The target is ATP synthase subunit delta, from a marine sediment metagenome.

Target sequence: MEKQKIIEDVFDKALEIILKLNVKEYHNFIKKLILDNIEIGDETIFIGSSDQRKISESFIEDINKELKSKGEKGVLKLSVSYLPIKGGVVIGYGKIRKNISLELLLKNVREESEMQISKDLFN

Starting nanobody, numbered sequentially along the chain: QVQLQESGGGLVQPGGSLRLSCAASGSTSGINIMGWYRQAPGKQRELVAAIESDGDPLYADSVKGRFTISRDNAKNTVYLQMNSLKPEDTAVYYCTAMAVGVFKPYWGQGTQVTVSS

Folding the sequences together gives this model.
Amino acid sequence: MEKQKIIEDVFDKALEIILKLNVKEYHNFIKKLILDNIEIGDETIFIGSSDQRKISESFIEDINKELKSKGEKGVLKLSVSYLPIKGGVVIGYGKIRKNISLELLLKNVREESEMQISKDLFN
Amino acid sequence: QVQLQESGGGLVQPGGSLRLSCAASGSTSGINIMGWYRQAPGKQRELVAAIESDGDPLYADSVKGRFTISRDNAKNTVYLQMNSLKPEDTAVYYCTAMAVGVFKPYWGQGTQVTVSS
């Protein structure tokens, strides 16, 4: 259990902004994550339980229609199982998972920034 | 691509004030957060202050009450008013901007602030 979110950097602030998006803005954000990270078009999309009311099968079907209109395979599925993520998605293909949850995106960007700082210190 | 240009650094005595500015240019339409980090020699870069496009600010505890961040969205410019400066505030101050939609941070080249007698 997390008692309180501590906002210590711009990445924590970015997460706060994303979690405050209205449904339309959040749909655009999630749609972009999906479209940028699917490869085949029949992947399974996993979400967190906090997104249950925001992300529906009809939202995924709208993406499928868009993929088909571009000549792509548009049979993405929304998983009935939720993952322990605060937002974003995890994309599944068989047993392989591509984690593009908000938590991991933030972690990766922070780590890249820390690596850059360390590199500058040794030059 | 976004380019950040800082200005306003310099040498100041303890208790003095400086105002930093940072202008963003290029593909700025996706920037949601602008702010300032600082890095003293041998230390990690740390947050000083950040501000959302709606004016909601965030400050590090070490600068609360002394520093004020503000933003001019029409100019894509962020400002840091630094009052009651202490030797501990000596660092290179980096402007940052964050495009939240793609989690892309941008960094300026830095401006030196030195607080010394």

All the structures and binding effects here were predicted by computer, not measured.

The first mutant changed the nanobody's glycine 101 to arginine, in CDR3. The starting design had no reliable placement on the target, so the glycine had no contacts to speak of. The predicted effect on binding was strongly favorable. The complex settled into a defined pose, with Arg101 resting against the target's Leu21. Arginine's long hydrocarbon stem probably supplied a greasy surface that glycine lacks, and the loop may also have become less floppy. This mutant became the baseline.

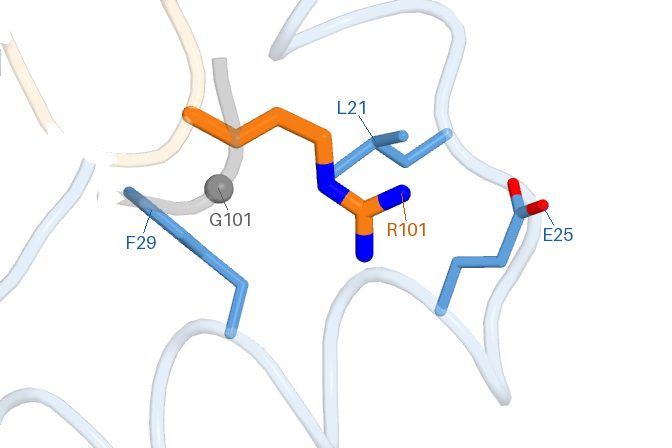
Glycine 101 to arginine near the target's Leu21, Glu25 and Phe29, with the old residue in gray, the new side chain in orange and target residues in blue. Each close-up shows one of several predicted models, with close polar atoms joined by dashes; only those that persist from model to model count as bonds in the text.

Next came glutamate 52 to tyrosine, in CDR2. The glutamate formed a salt bridge with the target's Lys13 and leaned on Ile17 in the same helix. In summary, the prediction was a major setback. Tyr52 lay against Lys13, but the salt bridge and the Ile17 contact were gone. A neutral ring was apparently a poor substitute for a negative charge beside that lysine, and the glutamate stayed.

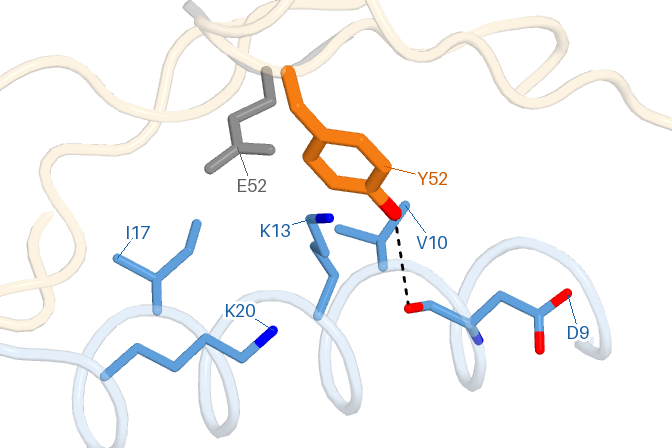
Glutamate 52 to tyrosine, with the target's Val10, Lys13 and Ile17.

One mutant paired asparagine 32 to tyrosine, in CDR1, with arginine 101 to leucine. Asn32 had been nestled against the target's Ile17, and Arg101 against Leu21. When both changes were introduced, the modelled complex was far weaker. It no longer had a dependable pose, so there were no new contacts to inspect. This mutant alone could not show which change was responsible, and neither was kept.

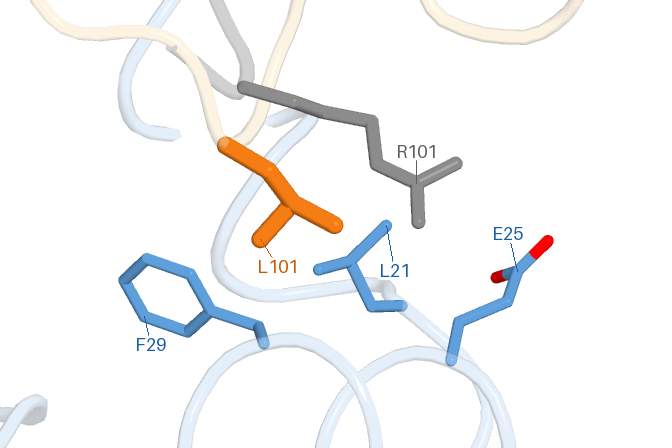
Arginine 101 to leucine, near the target's Leu21, Glu25 and Phe29.

Valine 102 to aspartate altered a CDR3 residue that had no consistent contact with the target. The bottom line was that predicted binding was essentially unaffected. The aspartate found no lasting partner either, which probably explains why a charge was tolerated there. The baseline kept its valine.

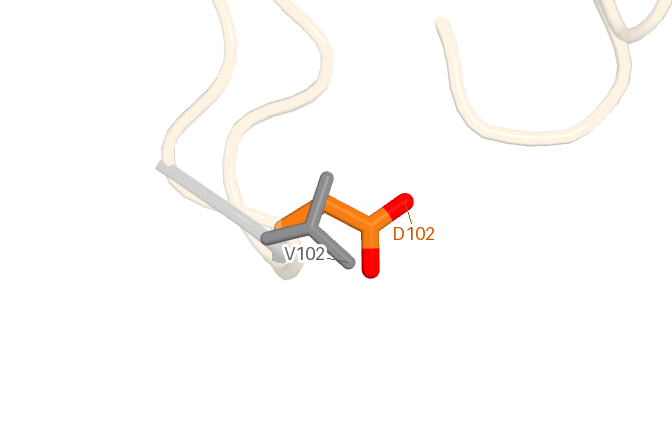
Valine 102 to aspartate, with no target residue close enough to draw.

In CDR1, asparagine 32 to tryptophan was combined with isoleucine 33 to serine. Asn32 touched the target's Ile17, while Ile33 lay across Val10, Ala14 and Ile17, a hydrophobic stripe along one face of a helix. According to the structural model, the pair greatly decreased binding. No trustworthy pose remained. Tryptophan may have been too bulky, serine too small and polar for that stripe, or both. The pair was dropped.

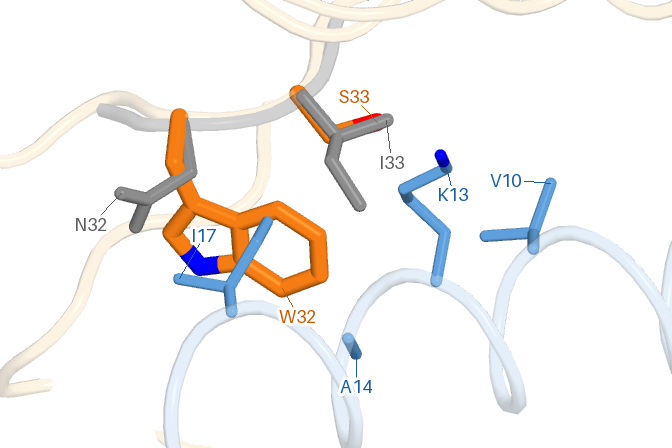
Asparagine 32 to tryptophan and isoleucine 33 to serine, overlaid on the baseline pose with the target's Val10, Ala14 and Ile17.

Alanine 50 to glycine removed a single methyl group from CDR2, one that only grazed the target's Ile6 and Val10. Honestly, this mutant looked like a big step backward in the prediction. Gly50 made no stable contact, and the interface shifted around it. The nanobody's Tyr37 gained contact with Val10, including a hydrogen bond to its backbone, but Asn32 lost Ile17, and Leu47 lost both Ile6 and its backbone hydrogen bond to Gln4. Glu52 also ended up near the target's like-charged Glu16. The alanine, which stayed, may have helped seat its neighbors.

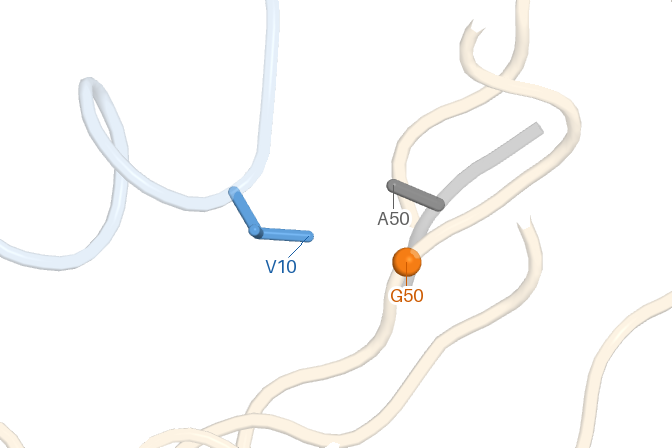
Alanine 50 to glycine, beside the target's Val10.

Valine 100 to isoleucine added a carbon to a CDR3 side chain that sat against the target's Ala14, Ile17 and Ile18. The computed effect on binding was detrimental. Ile100 kept Ala14 and Ile18 but lost Ile17. In the framework, Arg45 gained a hydrogen bond to the backbone of the target's Ser113, while Gln39 parted from Leu121. Valine seemed to fill its space already, so the extra bulk may have nudged the nanobody out of position. The change was not adopted.

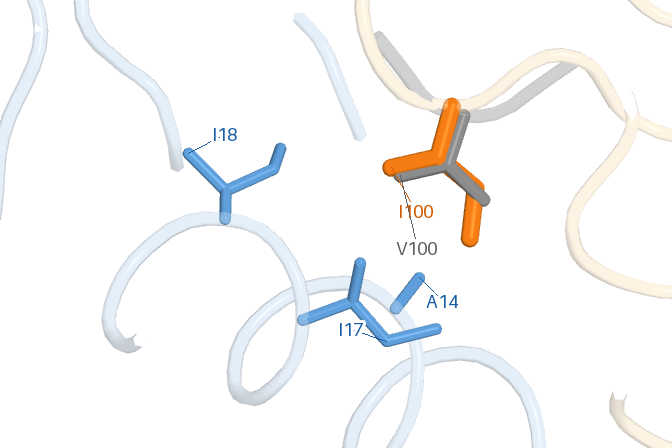
Valine 100 to isoleucine, with the target's Ala14, Ile17 and Ile18.

Aspartate 56 to tryptophan, in CDR2, came together with phenylalanine 103 to aspartate, in CDR3. Asp56 had no regular partner, whereas Phe103 sat in a hydrophobic pocket formed by the target's Ile18, Phe29, Leu105, Leu106 and Val109. The predicted result was a severe setback. The nanobody could no longer be placed with confidence. Burying a charge among oily side chains is costly, making Asp103 the likelier culprit, although the tryptophan could not be cleared. Both were discarded.

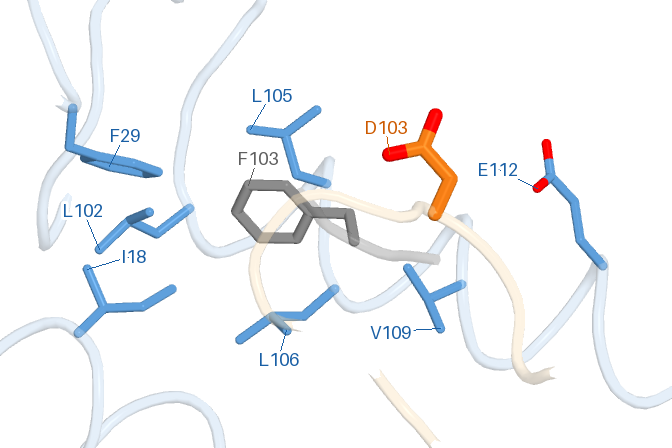
Phenylalanine 103 to aspartate, overlaid on the baseline pose among the target's Ile18, Phe29, Leu105, Leu106 and Val109.

Asparagine 32 to tyrosine then appeared by itself, again replacing the residue beside the target's Ile17. With this change introduced, the predicted complex was much weaker. The pose was again uncertain, so the tyrosine was enough to account for the earlier double mutant's result, leaving leucine at 101 unjudged. Together with the tryptophan mutant, this suggested that position 32 had little room for an aromatic ring. Asn32 remained.

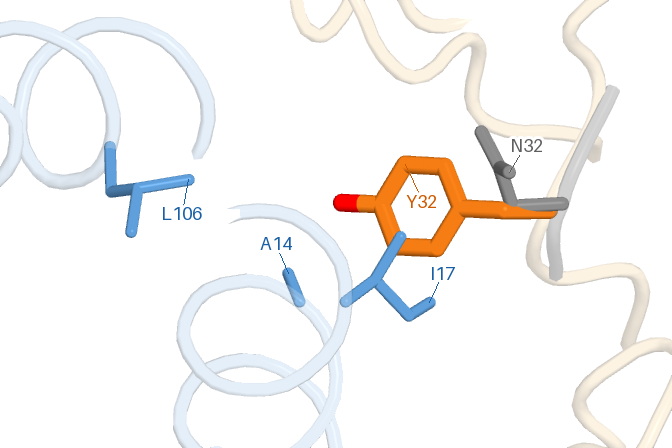
Asparagine 32 to tyrosine, overlaid on the baseline pose near the target's Ala14, Ile17 and Leu106.

Leucine 58 to aspartate changed a CDR2 residue that covered the target's Ile6, Asp9 and Val10. The bottom line was much poorer predicted binding. No convincing pose emerged. The change probably stripped hydrophobic cover from Ile6 and Val10 while putting a negative charge near Asp9, and it was not carried forward.

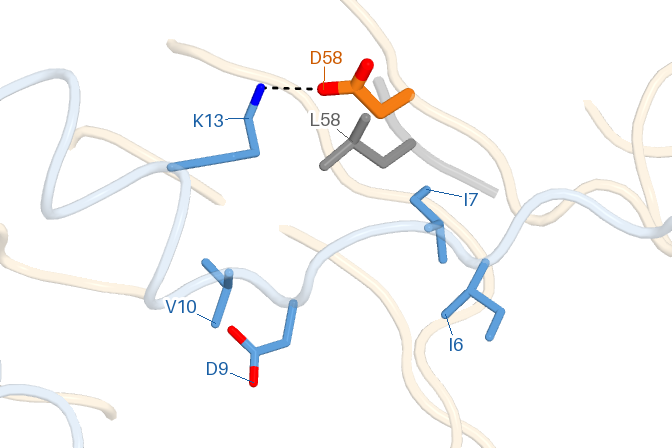
Leucine 58 to aspartate, with the target's Ile6, Asp9 and Val10.

Next door, tyrosine 59 to leucine replaced a residue that just brushed the target's Ile6. According to the model, binding was left about the same. The leucine brushed Ile6 too, suggesting that this peripheral contact did not depend on the ring. The baseline retained Tyr59.

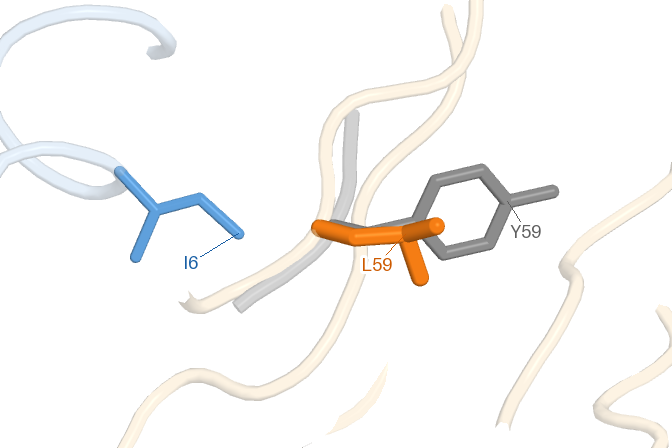
Tyrosine 59 to leucine, beside the target's Ile6.

Leucine 58 to glutamate revisited the side chain lying over the target's Ile6, Asp9 and Val10. Frankly, the model made this mutant look like a long step backward. As with aspartate, no reliable pose was found. Glutamate's extra length did not help, which pointed to charge and lost hydrophobicity as the likely problem. Leu58 stayed.

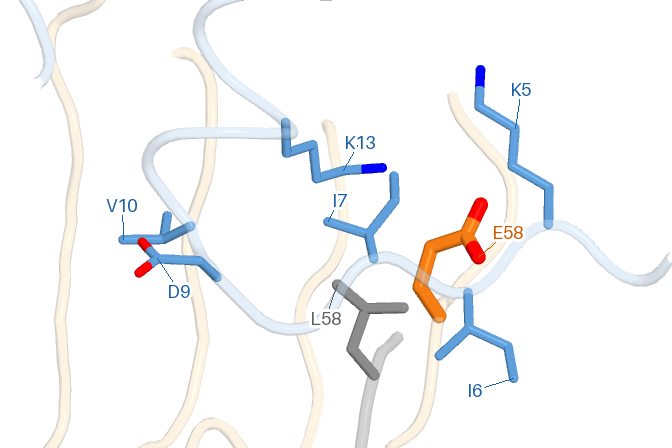
Leucine 58 to glutamate, with the target's Ile6, Asp9, Val10 and Lys13.

Aspartate 56 to serine took the charge off a CDR2 residue with no persistent target contact. The predicted effect on binding was neutral. Ser56 made glancing contact with the target's Lys13, and the nanobody's Leu58 now reached that lysine as well. These additions apparently counted for little, and the baseline was unchanged.

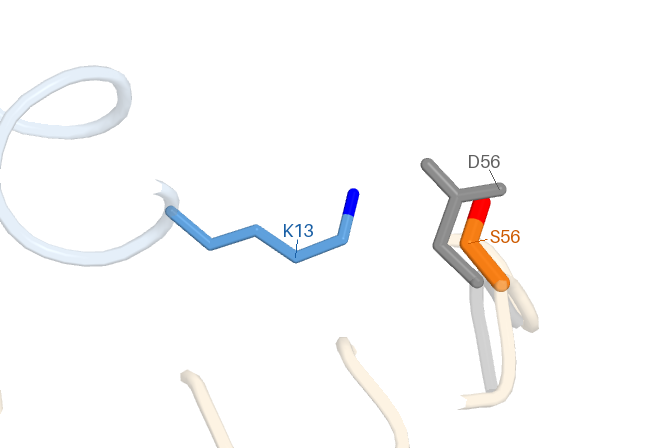
Aspartate 56 to serine, near the target's Lys13.

In CDR3, methionine 98 to leucine was paired with arginine 101 to tyrosine. Met98 had rested on the target's Phe11, and Arg101 on Leu21. In summary, the model showed an improvement. Leu98 only skimmed Phe11, Ala14 and Val109, while Tyr101 spread over Ile17, Ile18 and Leu21. A flat ring plausibly suited this hydrophobic patch better than a charged chain, but neither change was tested alone, so the credit belonged to the pair. Both entered the baseline.

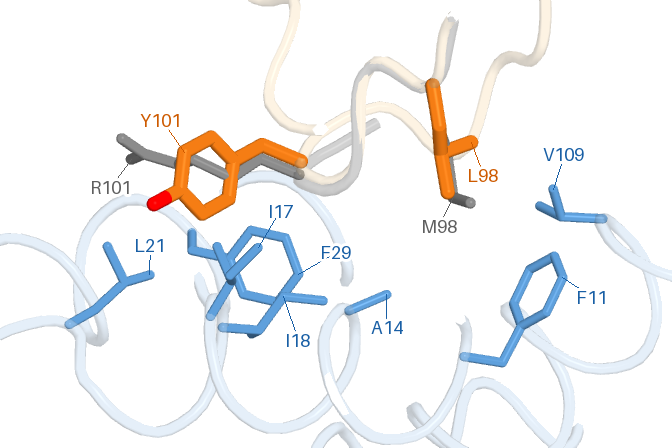
Methionine 98 to leucine and arginine 101 to tyrosine, with the target's Phe11, Ile17, Ile18 and Leu21.

The nanobody's proline 105 to leucine changed a CDR3 residue that touched the target's Val109. When it was introduced, the predicted complex was tighter. Leu105 lay against Ser113, a turn further along that helix. In the framework, Tyr37 moved from the target's Ile117 to Ser113, forming a hydrogen bond, and Leu47 gained Val10, while Arg45 lost Ile117 and Gln39 lost Leu121. Removing proline's rigid ring may have let this face of the nanobody settle more comfortably. This mutant became the baseline.

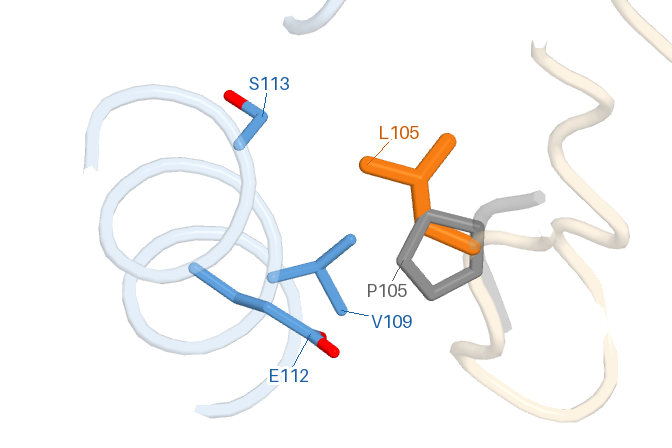
Proline 105 to leucine, with the target's Val109, Glu112 and Ser113.

Phenylalanine 103 to tyrosine added a hydroxyl to the ring enclosed by the target's Ile18, Phe29, Leu105 and Leu106. The bottom line was far poorer computed binding. Tyr103 lost Ile18 while keeping the other contacts. The pocket probably offered the hydroxyl neither space nor a hydrogen-bonding partner, and the phenylalanine was kept.

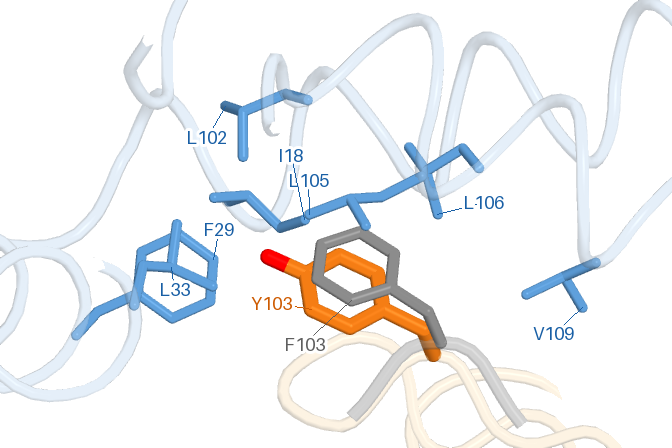
Phenylalanine 103 to tyrosine, among the target's Ile18, Phe29, Leu105 and Leu106.

Alanine 50 to valine was combined with phenylalanine 103 to isoleucine. Ala50 lightly touched the target's Ile6 and Val10, and Phe103 occupied the pocket of Ile18, Phe29, Leu105 and Leu106. According to the structural model, the pair sharply decreased binding. Ile103 reached the same pocket residues and Val50 pressed on Val10, but the nanobody's Leu47 lost Val10, and Leu58 lost Asp9 and Val10. Arg45 gained the target's Ile117, and the nanobody's Leu105 gained Val109. Valine may have crowded its neighbors, or isoleucine may have filled the pocket less well than a ring. Neither was kept.

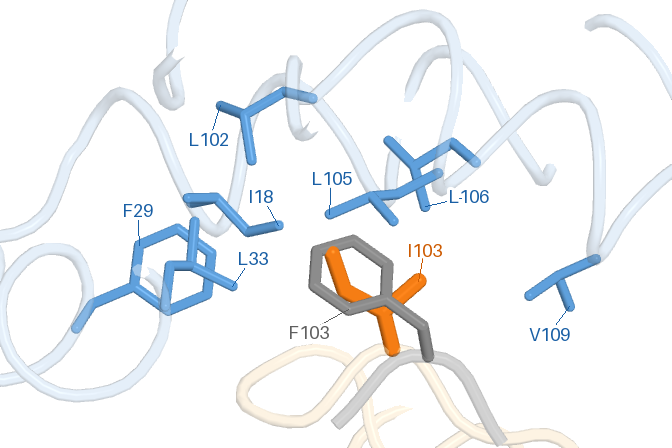
Phenylalanine 103 to isoleucine, among the target's Ile18, Phe29, Leu105 and Leu106.

The best design overall carried methionine 98 to leucine, glycine 101 to tyrosine (by way of arginine) and proline 105 to leucine. It had a confidently modelled interface and was predicted to bind far better than the start.

Its sequence was: QVQLQESGGGLVQPGGSLRLSCAASGSTSGINIMGWYRQAPGKQRELVAAIESDGDPLYADSVKGRFTISRDNAKNTVYLQMNSLKPEDTAVYYCTALAVYVFKLYWGQGTQVTVSS

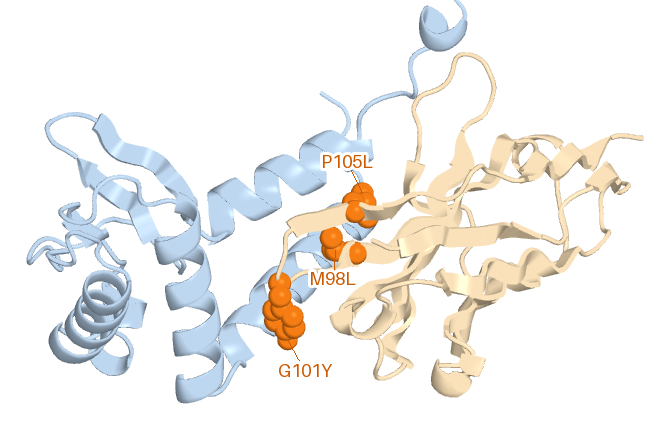
The whole final complex, with the target in pale blue, the nanobody in pale orange and side chains that differ from the start as orange spheres.

For this target, the predictions favored closely fitted hydrophobic side chains. In CDR3, that meant Phe103 in the pocket of the target's Ile18, Phe29, Leu105 and Leu106, with compact Val100 against Ala14, Ile17 and Ile18. Beside them, Tyr101 covered Ile17, Ile18, Leu21 and Phe29, and Leu98 met Phe11. The nanobody's Ile33, Leu47 and Leu58 lined the same target helix around Val10, while its Leu105 and Trp107 rested on Ser113.

Polar groups were favored where they had partners: the nanobody's Glu52 with the target's Lys13, Tyr37 with Ser113, Arg45 with the backbone of Met115, and the backbone of Leu47 with Gln4. Modest side chains, asparagine and alanine, suited nanobody positions 32 and 50, while 56, 59 and 102 each tolerated a single change without gain. The predictions argued against aromatic rings at 32, acids at 58, glycine at 50 or 101, extra bulk at 100, polar groups at 103 and giving up the salt bridge at 52.